A single tyrosine, set on a target helix between an aspartate and a leucine, offered an aromatic face in a site otherwise rich in acids. The target was a GNAT-family acetyltransferase from Abiotrophia, possibly only one domain of it, and the binder was a 74-residue minibinder. Structures and binding effects alike were computed here, not observed in an experiment.

Target sequence: MMSNLYLKEISPADYPALAAYRQVYLNRQLVAHGCGDLENYDDMVAWHQRQVAMTKRETLPQGYAPAKIWLVMEPATQDSASDRLIGLSNLRLELTDYLRQFGGHVGYSIAPDCWGQGYGTQLLALTLDKARQEGLQRLLITCDKTNLGSARVIEKNGGILENMVTEADGNLLCRYWIDL

Starting binder sequence: MPRISLDRLLEGRRKWLTYRRVGRVVIIEPESDDVAEHFIALYFRNSPRRNILELRYPGGRTVVIIDRGRRLRR

The two are predicted to dock like this:
Amino acid sequence: MMSNLYLKEISPADYPALAAYRQVYLNRQLVAHGCGDLENYDDMVAWHQRQVAMTKRETLPQGYAPAKIWLVMEPATQDSASDRLIGLSNLRLELTDYLRQFGGHVGYSIAPDCWGQGYGTQLLALTLDKARQEGLQRLLITCDKTNLGSARVIEKNGGILENMVTEADGNLLCRYWIDL
Amino acid sequence: MPRISLDRLLEGRRKWLTYRRVGRVVIIEPESDDVAEHFIALYFRNSPRRNILELRYPGGRTVVIIDRGRRLRR
């Protein structure tokens, strides 16, 4: 039984959940994509202020694309005490040269205990709605060829493979476009 | 165990980062957090975490690796 997820703006009330989310990734020695470098901040206020700065060209560091980040939330049910943080989604509003080749418009992560349950597909669908609201007409998203879960998420959301890029270690990175 | 050295991984990304090495210390200056994040993921795919004595990521941009990779190439 899966609830409808929703996107939420970050607020200070979310800091304990974010710290816990970060700690699971750190404890498992995993990389949390789409988290705006969350694992390298011990100060949630500083991290949050950085994410706000990323939203506007006048506060954006040189060489970065403007980006917006949301919490992906599962509503509380009769069987749960409160809304649950499922993941984070990061939408870059423009493609730098690097993002056009490798990073794409979207980075995201899901809490590890929630993997394999269809949450990624909903997360991407919600992010596409945000991309439409921002006026994007096409969205680039990438995944490793060996990451079958991510490929399914992208394909279920209408991703069409454009090509693959070979990385220095021989890894194939799939580049998908989604028409919005 | 790794098939490709840290230097070769860095060379593959020279368009979007610069780096220098002082002994075992590798200082990497990627152009953005996205480059840093993806390079770190690429590095961990090719080298176990035990090869890094310290990973510093100040301000989300500079990556500093204390590289022990030579000891895994027995």
């Amino acid at each position: 039984m899966m609830s409808n997820l929703y996107l939420k703006e970050i607020s200070p009330a979310d800091y304990p959940a974010l710290a816990a989310y970060r700690q699971v990734y750190l404890n498992r020695q995993l990389v949390a994509h789409g988290c705006g470098d969350l694992e390298n901040y011990d100060d949630m206020v500083a991290w949050h202020q950085r994410q706000v700065a990323m939203t506007k060209r006048e506060t954006l560091p040189q060489g970065y694309a403007p980006a917006k980040i949301w919490l992906v939330m599962e509503p509380a049910t009769q069987d749960s005490a409160s809304d649950r943080l499922i993941g984070l989604s990061n939408l870059r509003l423009e493609l730098t040269d690097y993002l056009r080749q490798f990073g794409g418009h979207v980075g995201y992560s899901i809490a590890p205990d929630c993997w394999g349950q269809g949450y990624g597909t909903q997360l991407l669908a919600l992010t596409l709605d945000k991309a439409r609201q921002e006026g994007l007409q096409r969205l680039l998203i990438t995944c490793d060829k060996t990451n079958l879960g991510s490929a399914r998420v992208i394909e279920k959301n209408g991703g069409i493979l454009e090509n693959m890029v070979t990385e220095a270690d021989g890894n194939l990175l799939c580049r998908y476009w989604i028409d919005l | 165990m790794p098939r490709i050295s840290l230097d070769r991984l860095l060379e593959g990304r020279r368009k979007w980062l610069t780096y220098r090495r002082v002994g075992r210390v590798v200082i990497i200056e990627p152009e953005s957090d996205d480059v840093a994040e993806h390079f770190i993921a690429l590095y961990f795919r090719n080298s176990p975490r035990r090869n890094i004595l310290e990973l510093r990521y100040p301000g989300g941009r500079t990556v500093v690796i204390i590289d022990r990779g030579r000891r895994l190439r027995r």

The tyrosine was target Tyr98. In the starting model, binder Trp16 and His38 packed on it and on target Phe102, while Trp16 also hydrogen-bonded to target Asp97. Nearby, binder Arg13 and Arg45 formed salt bridges with target Glu167, and Arg45 reached target Asp169 too. At the other end, binder Asp33 paired with target Arg50 but sat close to target Asp37, a like charge. This starting binder was the first working design.

## Trial 1: H38Q/G59H

The first mutant was predicted to be strongly deleterious, so the working design stayed as it was. His38, on binder helix 2, had hydrogen-bonded to target Tyr98 and packed on it and Phe102. Gly59, in a loop, had no steady contact. The mutant's complex could not be modelled reliably, so its new contacts are unknown. Losing an aromatic ring beside two aromatic target residues may have contributed.

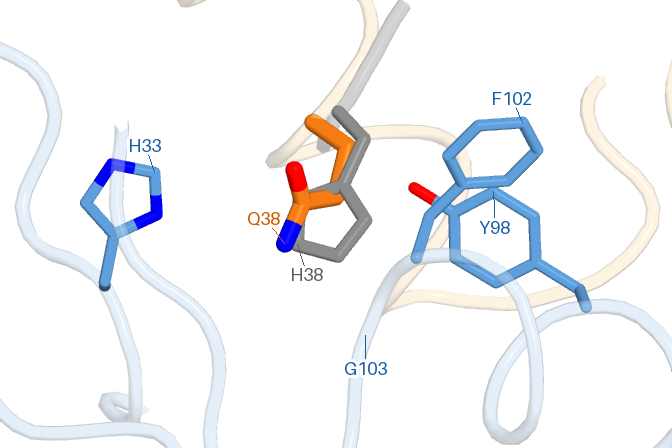
Close-up of H38Q, with the old side chain gray, the new one orange, and target His33, Tyr98, Phe102 and Gly103 blue. These views use one predicted model apiece and draw its polar contacts as dashes; the text counts only contacts that most of the models share.

## Trial 2: E37Y/L42Q

Both changes lay on helix 2, and together they were predicted to be strongly deleterious; neither was kept. Glu37 had hydrogen-bonded to target His33, and Leu42 had packed on target Asp169. Again the model gave no dependable placement. Tyrosine removed the charge at 37 and glutamine made 42 polar, but the pair cannot show which change mattered more.

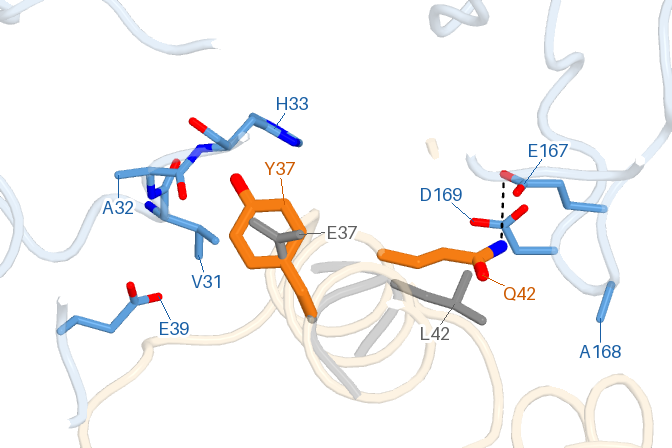
Close-up of E37Y and L42Q, with target Val31, Ala32, His33, Glu39, Glu167, Ala168 and Asp169.

## Trial 3: R13V/W16Y/H38D

Against the working design, this mutant was predicted to be strongly deleterious, and the design was left unchanged. Arg13, on helix 1, had formed a salt bridge with target Glu167. Trp16, in the following loop, had joined Asp97, Tyr98, Gln101 and Phe102 of the target. His38 had contacted the same two aromatics. The mutant's own contacts could not be read with confidence. A likely factor was charge: R13V removed a positive partner for an acid, and H38D added a negative group.

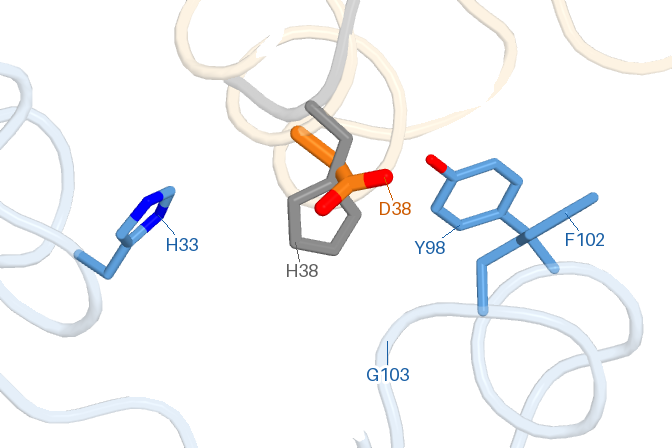
Close-up of H38D laid onto the earlier design's pose, with target His33, Tyr98, Phe102 and Gly103.

## Trial 4: R45E/R49S/R61K

This mutant was predicted to be strongly deleterious, and the working design stood. On helix 2, Arg45 had bridged target Glu167 and Asp169 and packed on Asn171. Arg49, in a loop, and Arg61, on strand 4, had made only slight contact with target Gln29 and Tyr64. No trustworthy complex was obtained. Glutamate at 45 would have set like charge against two acids, a probable reason for the loss, although the other changes were not tested separately.

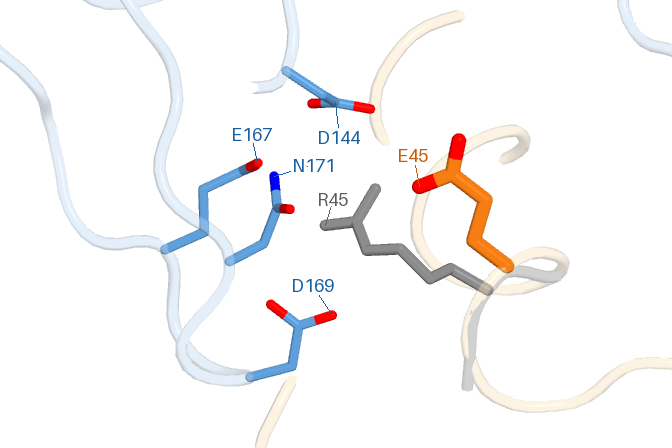
Close-up of R45E laid onto the earlier design's pose, with target Asp144, Glu167, Asp169 and Asn171.

## Trial 5: S32E/D33W

The result was predicted to be deleterious, though less severely than in the earlier trials, and the working design was retained. Ser32, in a loop, had packed on target Tyr64. Asp33, at the start of helix 2, had paired with target Arg50 and hydrogen-bonded to Tyr64 through both side chain and backbone. The new arrangement was too uncertain to describe. Tryptophan's bulk may have suited this spot poorly.

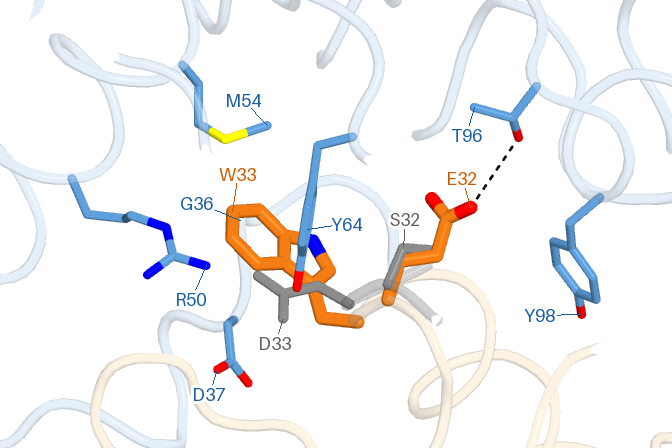
Close-up of D33W and S32E, with target Gly36, Asp37, Arg50, Met54, Tyr64, Thr96 and Tyr98.

## Trial 6: G59D/R68G

This pair of loop changes was predicted to be beneficial, and the mutant became the working design. Neither original residue had held a steady contact. Asp59 now formed a salt bridge with target Arg50, while Gly68 only grazed target Gln29. The new pairing of opposite charges probably helped, but R68G was not tested alone. Elsewhere, Phe44 gained packing on Gln29, and Leu42 lost its packing on Asp169.

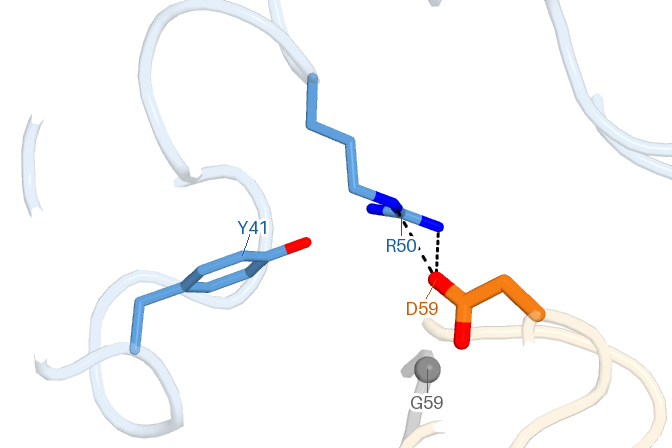
Close-up of G59D, with the old binder laid onto the new pose and target Tyr41 and Arg50 drawn.

## Trial 7: D33P/F44Y/R70W

Compared with the working design, this mutant was predicted to be beneficial, and all three changes were carried forward. Pro33 gave up the salt bridge with target Arg50 and the hydrogen bonds to Tyr64, but still packed on Asp37 and Tyr64. Tyr44, on helix 2, kept the packing of Phe44 on target Gln29 and Val31. Trp70, on strand 5, lost Arg70's salt bridge with target Glu39 and found no steady contact. Removing an acid from beside Asp37 may have helped; D33W had done that too, so side-chain size probably also mattered.

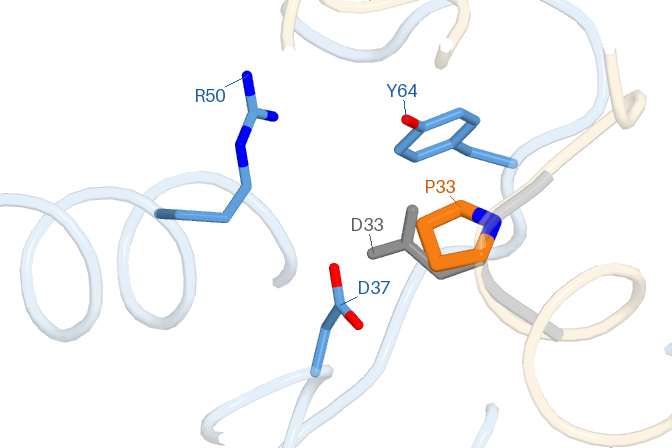
Close-up of D33P, with target Asp37, Arg50 and Tyr64.

## Trial 8: L42G/R45A/N46Q

These three helix 2 changes were together predicted to be strongly deleterious, and none was adopted. Gln46 kept both the hydrogen bond to target Asp169 and the packing on it. Ala45, by contrast, lost Arg45's salt bridges with Glu167 and Asp169, and Gly42 lost what little contact Leu42 had. Arg13 also let go of Glu167. The loss of positive charge facing the acids was the likeliest cause, without excluding L42G.

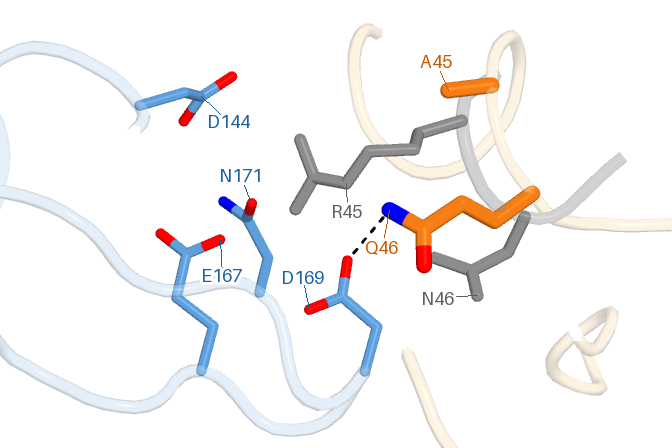
Close-up of R45A and N46Q, with target Asp144, Glu167, Asp169 and Asn171.

## Trial 9: Y44H/R45I/Y57F

Here too the mutant was predicted to be strongly deleterious, and the working design remained in place. His44 held target Gln29 and Val31 only weakly. Ile45 made no steady contact where Arg45 had bridged Glu167 and Asp169. On strand 3, Phe57 lost Tyr57's hydrogen bond to target Asn40, since phenylalanine lacks the hydroxyl. All three contacts weakened, so the damage cannot be divided among them.

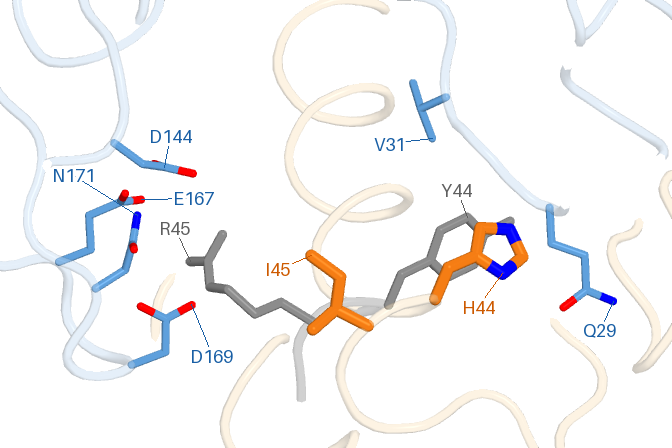
Close-up of R45I and Y44H, with target Gln29, Val31, Asp144, Glu167, Asp169 and Asn171.

## Trial 10: D34E/H38N/V63E

The prediction for this mutant was strongly deleterious, so its changes were dropped. On helix 2, Glu34 kept the charge of Asp34 but lost its salt bridge with target Arg92. Asn38 kept hydrogen bonds to Tyr98 and Glu167 but lost packing on Phe102. On strand 4, Glu63 still packed on target Asn40, yet came close to Asp37. That like charge may have hurt, and binder Arg61 lost its salt bridge with Asp37 as well.

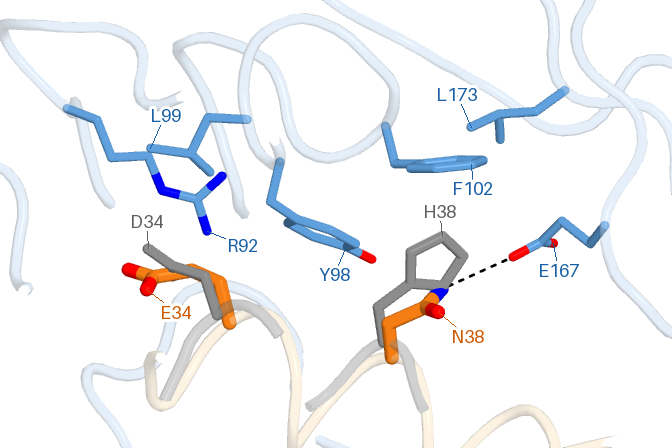
Close-up of H38N and D34E, with target Arg92, Tyr98, Leu99, Phe102, Glu167 and Leu173.

## Trial 11: P33W/R45E/D59M

Measured against the working design, this mutant was predicted to be strongly deleterious and was not kept. Pro33 had packed on target Asp37 and Tyr64, Arg45 had bridged Glu167 and Asp169, and Asp59 had paired with Arg50. No reliable pose showed what replaced them. Both charge changes ran against the target's own charges, which plausibly contributed alongside the bulky Trp33.

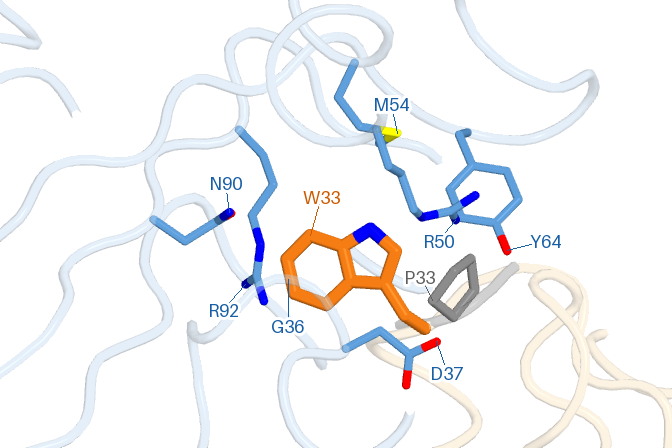
Close-up of P33W, with target Gly36, Asp37, Arg50, Met54, Tyr64, Asn90 and Arg92.

## Trial 12: V35L/E37A/V63I

This mutant was predicted to be strongly deleterious, leaving the working design untouched. Leu35, on helix 2, still packed on target Tyr98, and Ile63, on strand 4, still packed on Asn40. Ala37 was the visible difference: it lost Glu37's hydrogen bond to His33 and most of its packing on Val31 and His33, perhaps because alanine is so short. That alone does not clearly explain so large an effect.

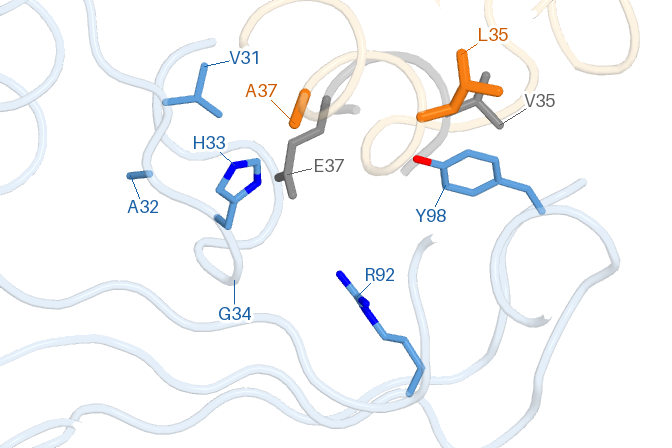
Close-up of E37A and V35L, with target Val31, Ala32, His33, Gly34, Arg92 and Tyr98.

## Trial 13: W16L/R45L

The two changes were jointly predicted to be strongly deleterious, and the working design held. Trp16 had packed on target Asp97, Tyr98, Gln101 and Phe102 and hydrogen-bonded to Asp97; Arg45 had bridged Glu167 and Asp169. The mutant could not be placed dependably. Leucine offers neither an aromatic ring at 16 nor a positive charge at 45, a reasonable explanation for the pair but not for either alone.

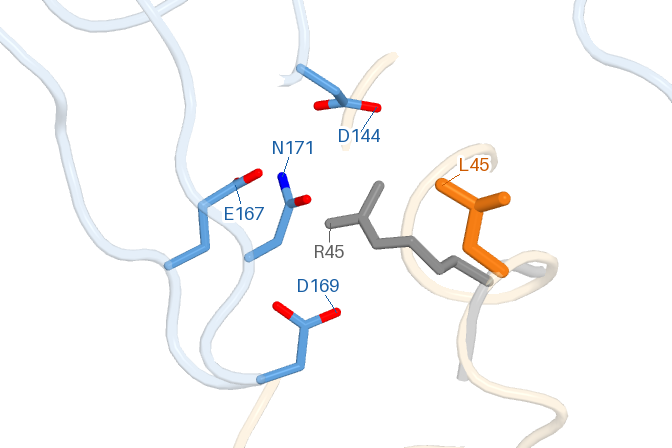
Close-up of R45L laid onto the earlier design's pose, with target Asp144, Glu167, Asp169 and Asn171.

## Trial 14: H38Q/D59Y

This mutant was predicted to be strongly deleterious, and neither change was carried forward. Gln38 kept its hydrogen bond to target Tyr98 but lost contact with Phe102 and Glu167. Tyr59 gave up Asp59's salt bridge with Arg50 and only brushed Tyr64. The whole binder also shifted, loosening Tyr44 from Gln29. Loss of the charge pair at 59 probably contributed, but the shift blurs any finer account.

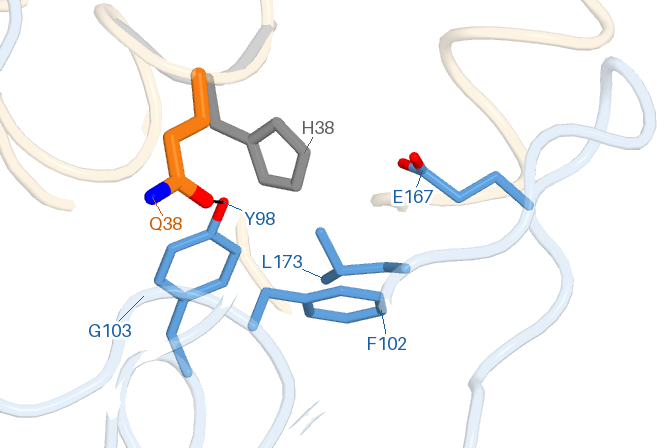
Close-up of H38Q, with target Tyr98, Phe102, Gly103, Glu167 and Leu173.

## Trial 15: E37M/N46S

The last mutant was predicted to be beneficial, and it replaced the working design. Met37 lost the hydrogen bond to target His33 but packed on Val31, Asp37 and Glu39. Ser46 lost the hydrogen bond to Asp169 while still packing on it. Arg49 gained a hydrogen bond to Gln29. Replacing an acid near two target acids with a long, uncharged side chain may have helped, though N46S came with it.

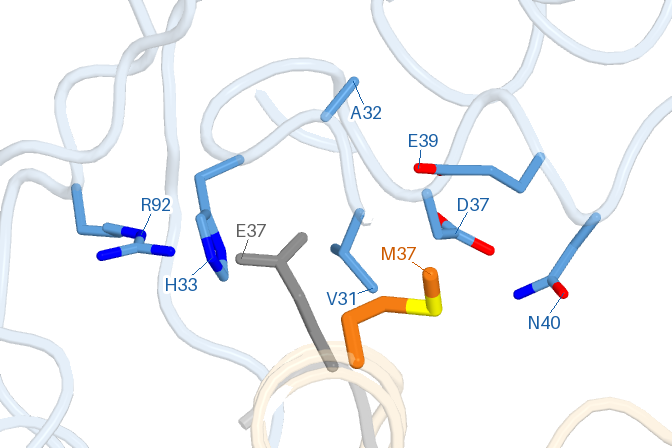
Close-up of E37M, with target Val31, Ala32, His33, Asp37, Glu39, Asn40 and Arg92.

The trial 15 mutant was the overall best, and was predicted to be strongly beneficial relative to the start. It combined G59D/R68G, D33P/F44Y/R70W and E37M/N46S. In its final model, Trp70 packed on target Leu26 and Glu39 and hydrogen-bonded to Asn40.

Final design sequence: MPRISLDRLLEGRRKWLTYRRVGRVVIIEPESPDVAMHFIALYYRSSPRRNILELRYPDGRTVVIIDGGWRLRR

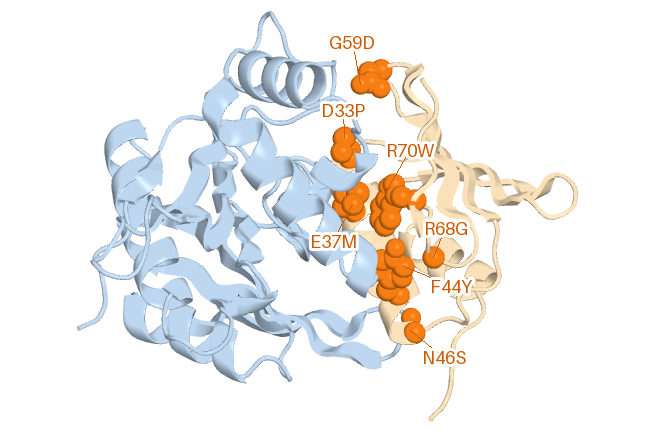
The whole final complex, with the target pale blue, the binder pale orange, and side chains that differ from the start shown as orange spheres.

## What this target wants from a binder

The predictions favored a positive side chain at binder 45, facing target Glu167 and Asp169. Glutamate, alanine, isoleucine and leucine all appeared there in strongly deleterious mutants, always with other changes. Arg13 supported the same acidic patch. Around target Tyr98 and Phe102, the predictions favored keeping Trp16 and His38; every replacement tried fared badly, but none was tested alone.

Near target Arg50, an acid at 59 looked best, while histidine, methionine and tyrosine appeared in losing mutants. Beside target Asp37, compact Pro33 was favored over tryptophan, and a new acid at 63 was best avoided. Position 37 seemed to favor methionine over glutamate, whereas alanine and tyrosine came in losing combinations. At 44, an aromatic phenol facing Gln29 and Val31 appeared preferable to histidine. Leu42 was best left alone, while position 46 seemed able to give up its hydrogen bond. Because changes were always grouped, each preference remains a computed lead to test singly.